# Minibinder changes against a Flavobacterium cyclic nucleotide-binding protein

The target was a cyclic nucleotide-binding protein from Flavobacterium.

Target sequence: MFDKIIAHVKRFVPLSPKEEEILCSYLKIEEYAKKKHLLEEGEMCTGKYFVNSGVVRMYTLNEKGVEQVIHFAIEGWWITDYFTFNTNMPAKCGIQAVEPTQIIVIDAAEQEELLKELPQMERYFRLVLEKAYAASLMRTHYMFNFSAEERYRHFSEHYPEFVQRVPQYLVASYLGFTPEFLSMLRAKKG

Starting binder sequence: YDPALKAYLGSRAGKQYQIRVLKRALAEHIDMHERNNEPYDPHDAAWKSQLEFFIRDLQRRLAAL

Computed backbone of the complex, before any changes:
Amino acid sequence: MFDKIIAHVKRFVPLSPKEEEILCSYLKIEEYAKKKHLLEEGEMCTGKYFVNSGVVRMYTLNEKGVEQVIHFAIEGWWITDYFTFNTNMPAKCGIQAVEPTQIIVIDAAEQEELLKELPQMERYFRLVLEKAYAASLMRTHYMFNFSAEERYRHFSEHYPEFVQRVPQYLVASYLGFTPEFLSMLRAKKG
Amino acid sequence: YDPALKAYLGSRAGKQYQIRVLKRALAEHIDMHERNNEPYDPHDAAWKSQLEFFIRDLQRRLAAL
């Protein structure tokens, strides 16, 4: 049940069997059907989400009310609204299952006690957050410096299974172009 | 995206900042795996490969300024 998250944590920091049991006492597992929201914009973001199985997307609404995908998360990744997490502010984004998804949740309210009991988890979350921030900078670099064709090529070369797994209109939103344009790019590639 | 943020990230200082952040993340990732003697999983390998590419691309763009 928690084997994947325990293995993921242990790649970053040591955990004894007793410490594994302590960590699991802070974990909740939740099931989300396709299109079900983990978090809607305007709701209070009360937790961090680890993707145990499935795929989620994070999106914002632009000035015209159109959804703009800003992140995806797949197995082994954490996702939350980092702008508002632990700030008592309403969420700035939506988080939604793209397919049937199992999520492991750490409640924000319990995180400080978890960190007191397992101080090494501070290092774990810092390293995970630095990894996530680096990924966010990489996406910003794509958007500012790469053409649509270059963005598609580089993304599909690094994440071919993800491109095949996720509905094309969501990939198009993530890469900053229309579904019609993405179809044209895919036909061009073959 | 915010025009001020785009202008900063496109500047010499902004590119240097991005390179510094990405290099730190890469170095910590490598140190973590070497210290723990843990094998990379496929998603870490893809993330690392992309990170190395973007550091090099940012360095190339910085040199062109």

All complexes were modelled, so both the structures and the binding outcomes are predictions rather than measurements.

## M32F

Binder M32, in helix 2, packed against target F12 and L127. The mutant with phenylalanine here ranked lower than the parent sequence. It could not be placed reliably on the target, so its contacts were unknown. Both side chains are hydrophobic, but a rigid ring may have fitted this patch less easily than flexible methionine.

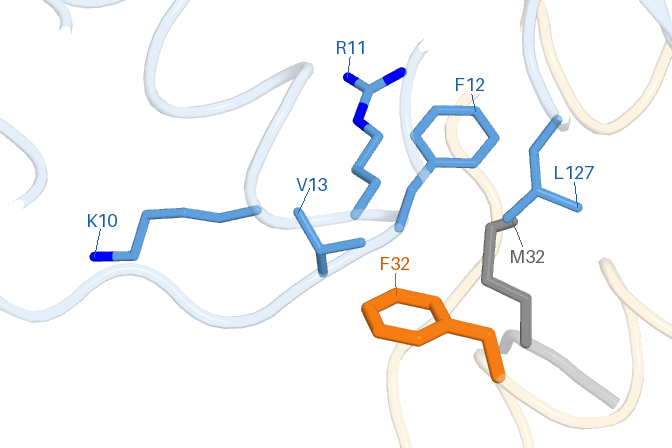
M32F near target R11, F12 and L127, with the old side chain in gray, the new one in orange and target residues in blue. Dashes in these pictures mark polar contacts in a single prediction; some don't hold up in repeat predictions, and the text doesn't count them.

## E28D, R35W and F53I

In helix 2, binder E28 formed a salt bridge with target R126, touched L127 and lay near the like-charged E130, while binder R35 sat close to target R123. Binder F53, in helix 3, rested on target F146 and H154.

Together, the changes were predicted to diminish binding sharply, and no dependable binding mode emerged. Aspartate kept the negative charge with less reach, tryptophan added bulk and isoleucine removed an aromatic face; any of these might have contributed.

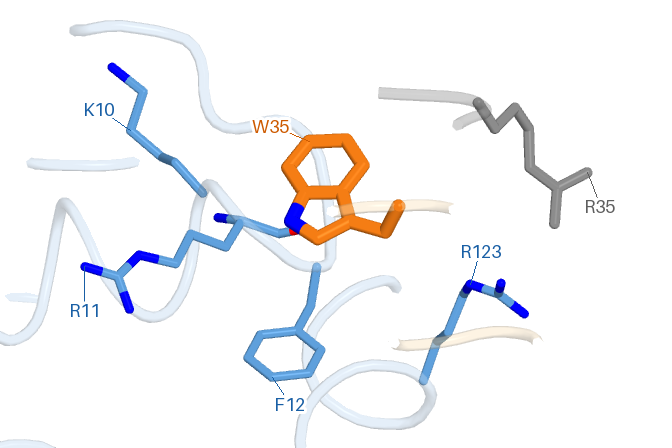
R35W with target K10, R11, F12 and R123.

## H29L

Binder H29, in helix 2, only grazed target K131. With leucine in its place, the mutant ranked far lower. Its position on the target was uncertain, and the faint original contact did not explain so large an effect.

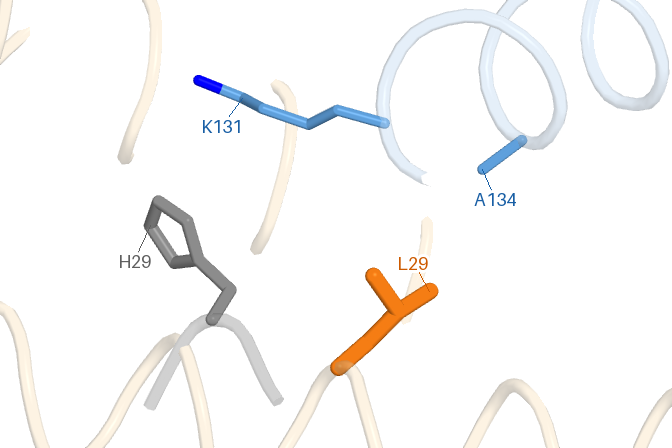
H29L with target K131 and A134.

## Y17M, D44Q and F54W

Binder Y17, in helix 2, hydrogen-bonded to target Y133. In helix 3, binder D44 made salt bridges with target R11 and K131, and binder F54 nestled among target M138, H141, Y142 and F146.

The modelled interface deteriorated greatly, leaving no trustworthy view of the new side chains. Methionine lacks the tyrosine hydroxyl, glutamine cannot form salt bridges, and tryptophan may have crowded its site. These possible costs could not be separated.

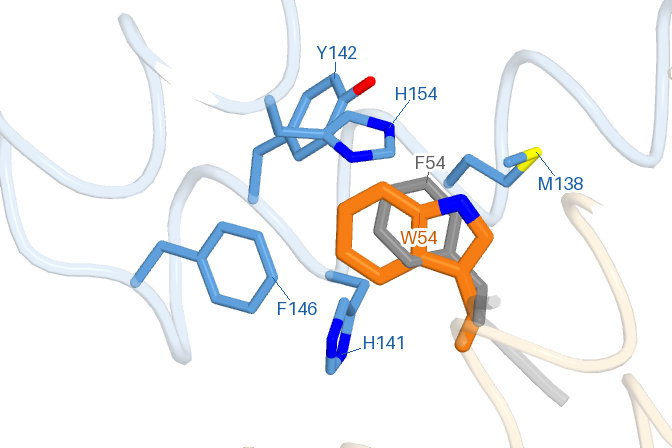
F54W among target M138, H141, Y142, F146 and H154.

## Q16R, Y17H and H29S

These changes all lay in helix 2, where binder Q16 had no lasting target contact, Y17 hydrogen-bonded to target Y133 and H29 brushed target K131. The combination ranked far below the parent sequence and gave no well-defined complex. The loss of H29 was a plausible cause, given the result for H29L, but the other changes could also have mattered.

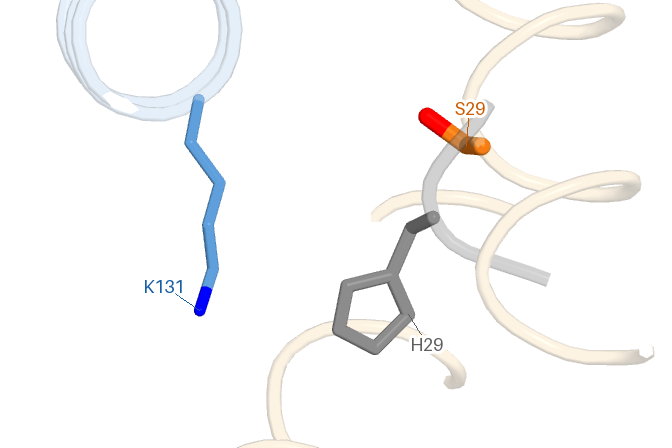
H29S beside target K131.

## K6M, Y17M and L51M

Methionine replaced a residue in each binder helix: K6, which lay against target F144; Y17, which hydrogen-bonded to target Y133; and L51, which touched target M138. This mutant was predicted to diminish binding. Its placement was too uncertain to assign contacts. Losing the hydroxyl at position 17, or exchanging leucine for a more flexible chain at 51, could have been responsible.

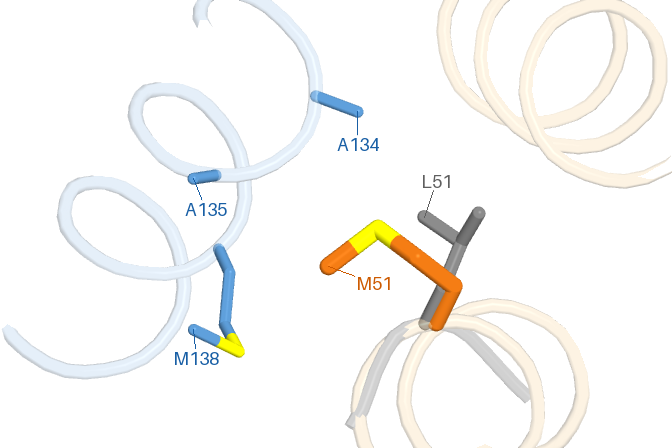
L51M with target A134, A135 and M138.

## H29Y

This change put a larger aromatic ring in place of binder H29, which had only a glancing contact with target K131. Predicted binding fell steeply, and the starting design remained the parent sequence.

The mutant had no reliable orientation on the target. Since leucine and tyrosine each ranked far lower alone, as did serine in combination, histidine's particular size and polarity may have helped support the binder's shape or seating.

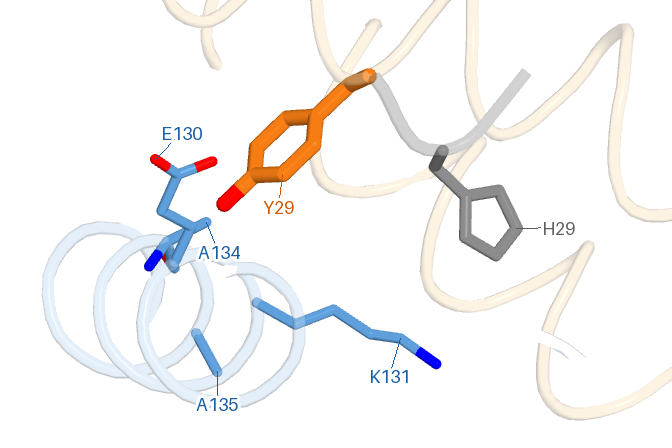
H29Y with target E130, K131, A134 and A135.

## E28N

Binder E28 faced mixed charges on the target, pairing with R126 and touching L127 while also lying close to E130. Replacing it with neutral asparagine was predicted to boost binding substantially, and this mutant became the parent sequence.

N28 kept the L127 contact and hydrogen-bonded to E130. Elsewhere, binder Y17, L22 and W47 gained packing against target Y133, M138 and A134, respectively. Binder L22 lost target L137, and binder N36 lost its hydrogen bond to the backbone of target F12. Exchanging repulsion from E130 for a hydrogen bond probably outweighed the lost salt bridge. That reading also fitted the earlier mutant containing E28D, which shortened the side chain but kept its charge.

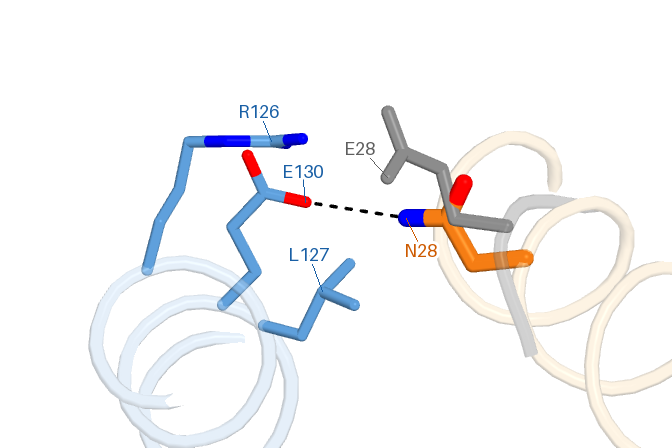
E28N with target R126, L127 and E130.

## D31N, L51A and R61E

Binder D31, in helix 2, scarcely reached target R123. In helix 3, binder L51 touched target M138, and binder R61 lay against target N145 and hydrogen-bonded to its backbone. The mutant ranked much lower than the parent sequence.

N31 had no persistent contact, while A51 and E61 only skimmed target M138 and H141, respectively. Other contacts shifted too: binder W47 lost packing on target A134 and A135 but gained a hydrogen bond to the K131 backbone. The shorter side chains at 51 and 61 probably left helix 3 less well supported, although neither change was tested alone.

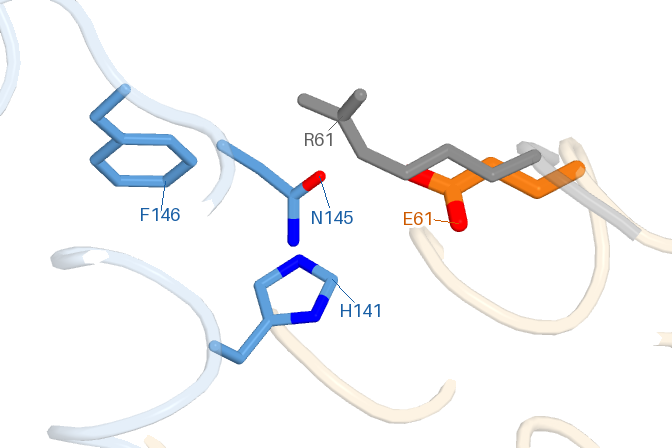
R61E with target H141, N145 and F146.

## F53N

The ring of binder F53 lay against target F146 and H154. When asparagine replaced it, the modelled interface deteriorated severely. N53 made no sustained target contact, binder L22 lost target M138, and binder W47 lost target A134 and A135. A small polar amide apparently could not stand in for a broad ring on this aromatic patch.

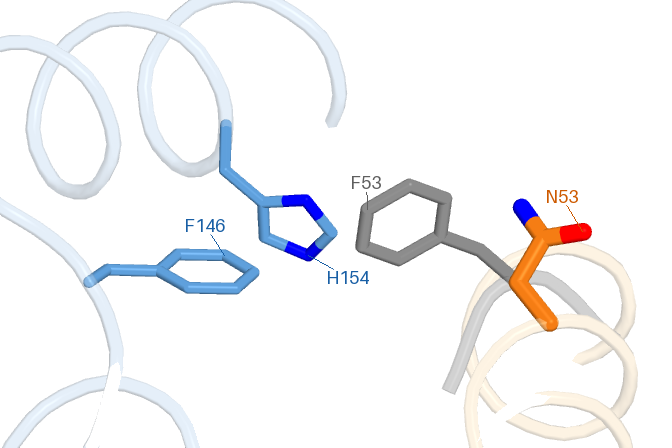
F53N with target F146 and H154.

## F53I, F54I and D57P

These changes clustered in helix 3. Binder F53 contacted target F146 and H154, and binder F54 touched the same residues along with M138, H141 and Y142. Binder D57 hydrogen-bonded to target H141 and rested on F146.

The mutant ranked far lower, and its binding geometry was unresolved. Proline lacks the backbone NH needed for helical hydrogen bonding and may have distorted the helix. Removing the F53 ring was another likely cost, so little could be concluded about F54I itself.

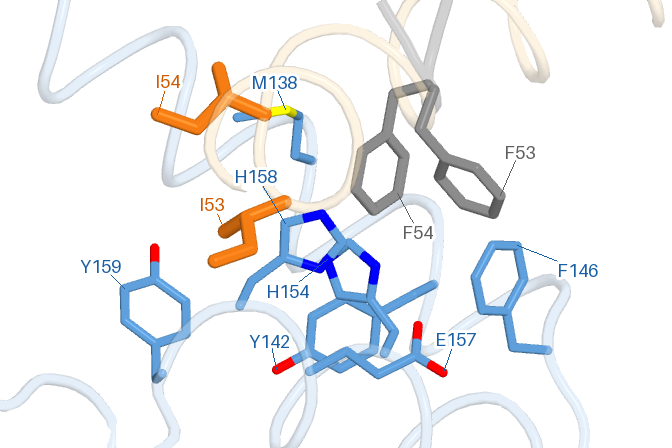
F54I and F53I with target residues including M138, Y142, F146 and H154.

## F54V

Here binder F54 alone was changed, at its site among target M138, H141, Y142, F146 and H154. The modelled interface improved, and F54V joined E28N in the parent sequence.

V54 still packed against M138, H141 and Y142 but no longer reached F146 or H154. Neighbouring binder F53 gained a contact with target Y142. The smaller hydrophobic side chain may have relieved crowding and let F53 settle more closely. The earlier mutant with isoleucine at 54 could not have benefited in this way, because it also lacked F53.

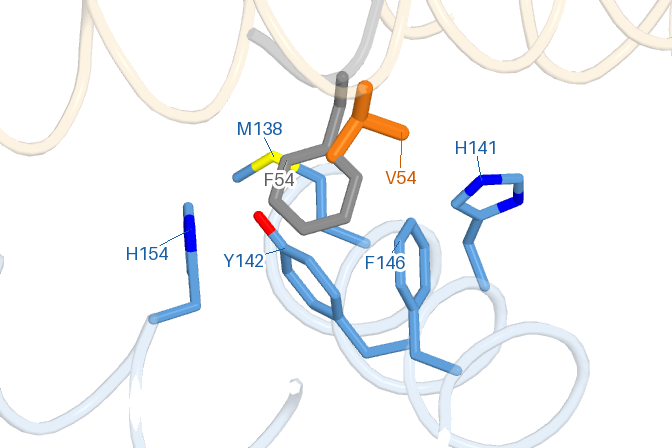
F54V among target M138, H141, Y142, F146 and H154.

## K15L, Y17H and D41S

In the parent sequence, neither binder K15 in helix 2 nor D41 in the following loop had a stable target contact. Binder Y17 both packed against and hydrogen-bonded to target Y133. This set of changes was predicted to boost binding, and all were carried forward.

H17 kept the hydrogen bond without the packing, L15 and S41 did not engage the target, and binder V21 gained a contact with target A134. A smaller polar ring may have let helix 2 sit more snugly, but indirect effects of the other changes were also possible. Y17H had earlier appeared in a much lower-ranked mutant, a reminder that a combination can say little about each member.

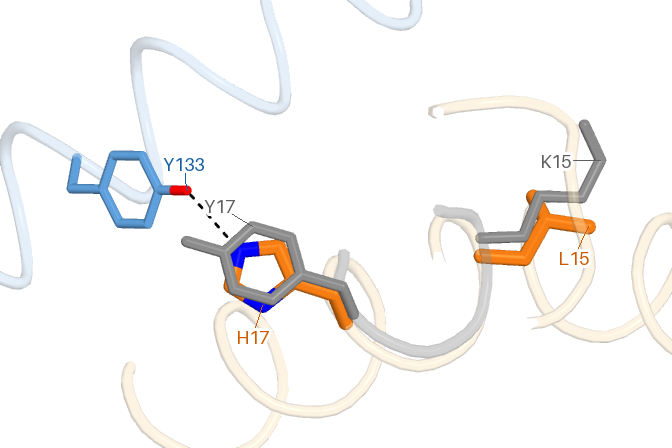
Y17H and K15L with target Y133.

## K6L, R24Y and E38P

Binder K6 touched target F144. Binder R24, in helix 2, packed against target E130 and formed a salt bridge with it, despite the nearby positive R126. In the loop, binder E38 paired with target R11. Against the parent sequence, this mutant ranked far lower.

L6 retained the F144 contact, but Y24 hardly met R126 or E130, and P38 had no regular partner. Binder H33 also lost its hydrogen bond to target R11, and binder V21 lost target A134. Removal of the salt bridges was the likeliest explanation, though their separate contributions were unknown.

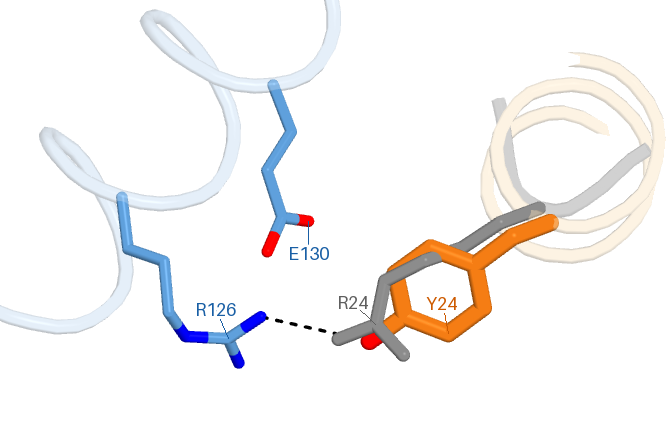
R24Y with target R126 and E130.

## K6I, V21T and R61V

Binder K6 rested on target F144, and binder V21, in helix 2, fitted against target Y133, A134 and L137. Binder R61 packed against and hydrogen-bonded to target N145. The changes were predicted to diminish binding greatly and were not kept.

I6 still touched F144, although binder L5 and L9 no longer did. T21 lost A134, and V61 had no steady hold on the target. New packing of binder L22 on target L137 and binder H43 on target Y159 did not compensate. A hydroxyl in a largely nonpolar patch, the missing N145 interaction and looser packing around F144 may each have contributed.

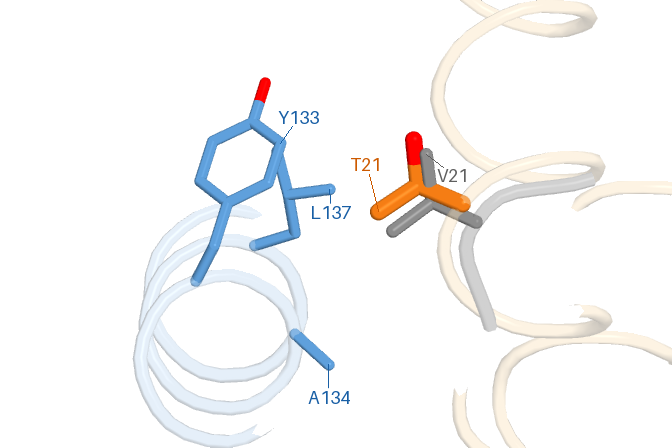
V21T with target Y133, A134 and L137.

## The design with K15L, Y17H, E28N, D41S and F54V

The best design carried these five changes. It ranked far higher than the starting binder, and its interface was predicted with confidence.

Final binder sequence: YDPALKAYLGSRAGLQHQIRVLKRALANHIDMHERNNEPYSPHDAAWKSQLEFVIRDLQRRLAAL

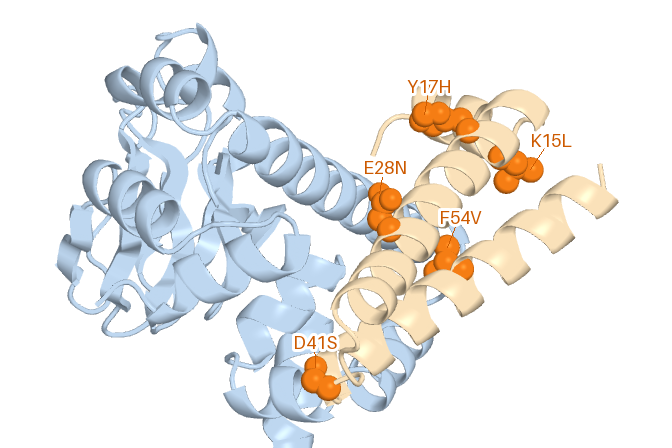
The whole final complex, with the target in pale blue, the binder in pale orange and side chains that differ from the start as orange spheres.

## What the predictions favored for this target

The predictions favored a hydrophobic centre with well-matched side-chain sizes. Binder V21, L22, W47 and L51 covered the target helix around A134 and M138, while helix 1 gathered around target F144. Single changes supported an aromatic ring at binder position 53, facing target Y142, F146 and H154, beside a compact valine at 54.

Around this centre, the preferred polar residues suited the local charge. Neutral asparagine at binder position 28 was strongly favored over glutamate near target E130, although its direct contacts did not persist in the final model. The best design also paired binder R24 with target E130, and binder E38 and D44 with target R11. Binder H17, D57 and R61 hydrogen-bonded to target Y133, H141 and N145, respectively. Support for these pairings came only from modelled contacts and combined changes.

The predictions argued most directly against phenylalanine at 32, asparagine at 53 and replacing H29, despite its minimal target contact. With less certainty, they also disfavored removing the salt bridges to R11 and E130, shortening L51 or R61, making position 21 polar, and putting proline within helix 3.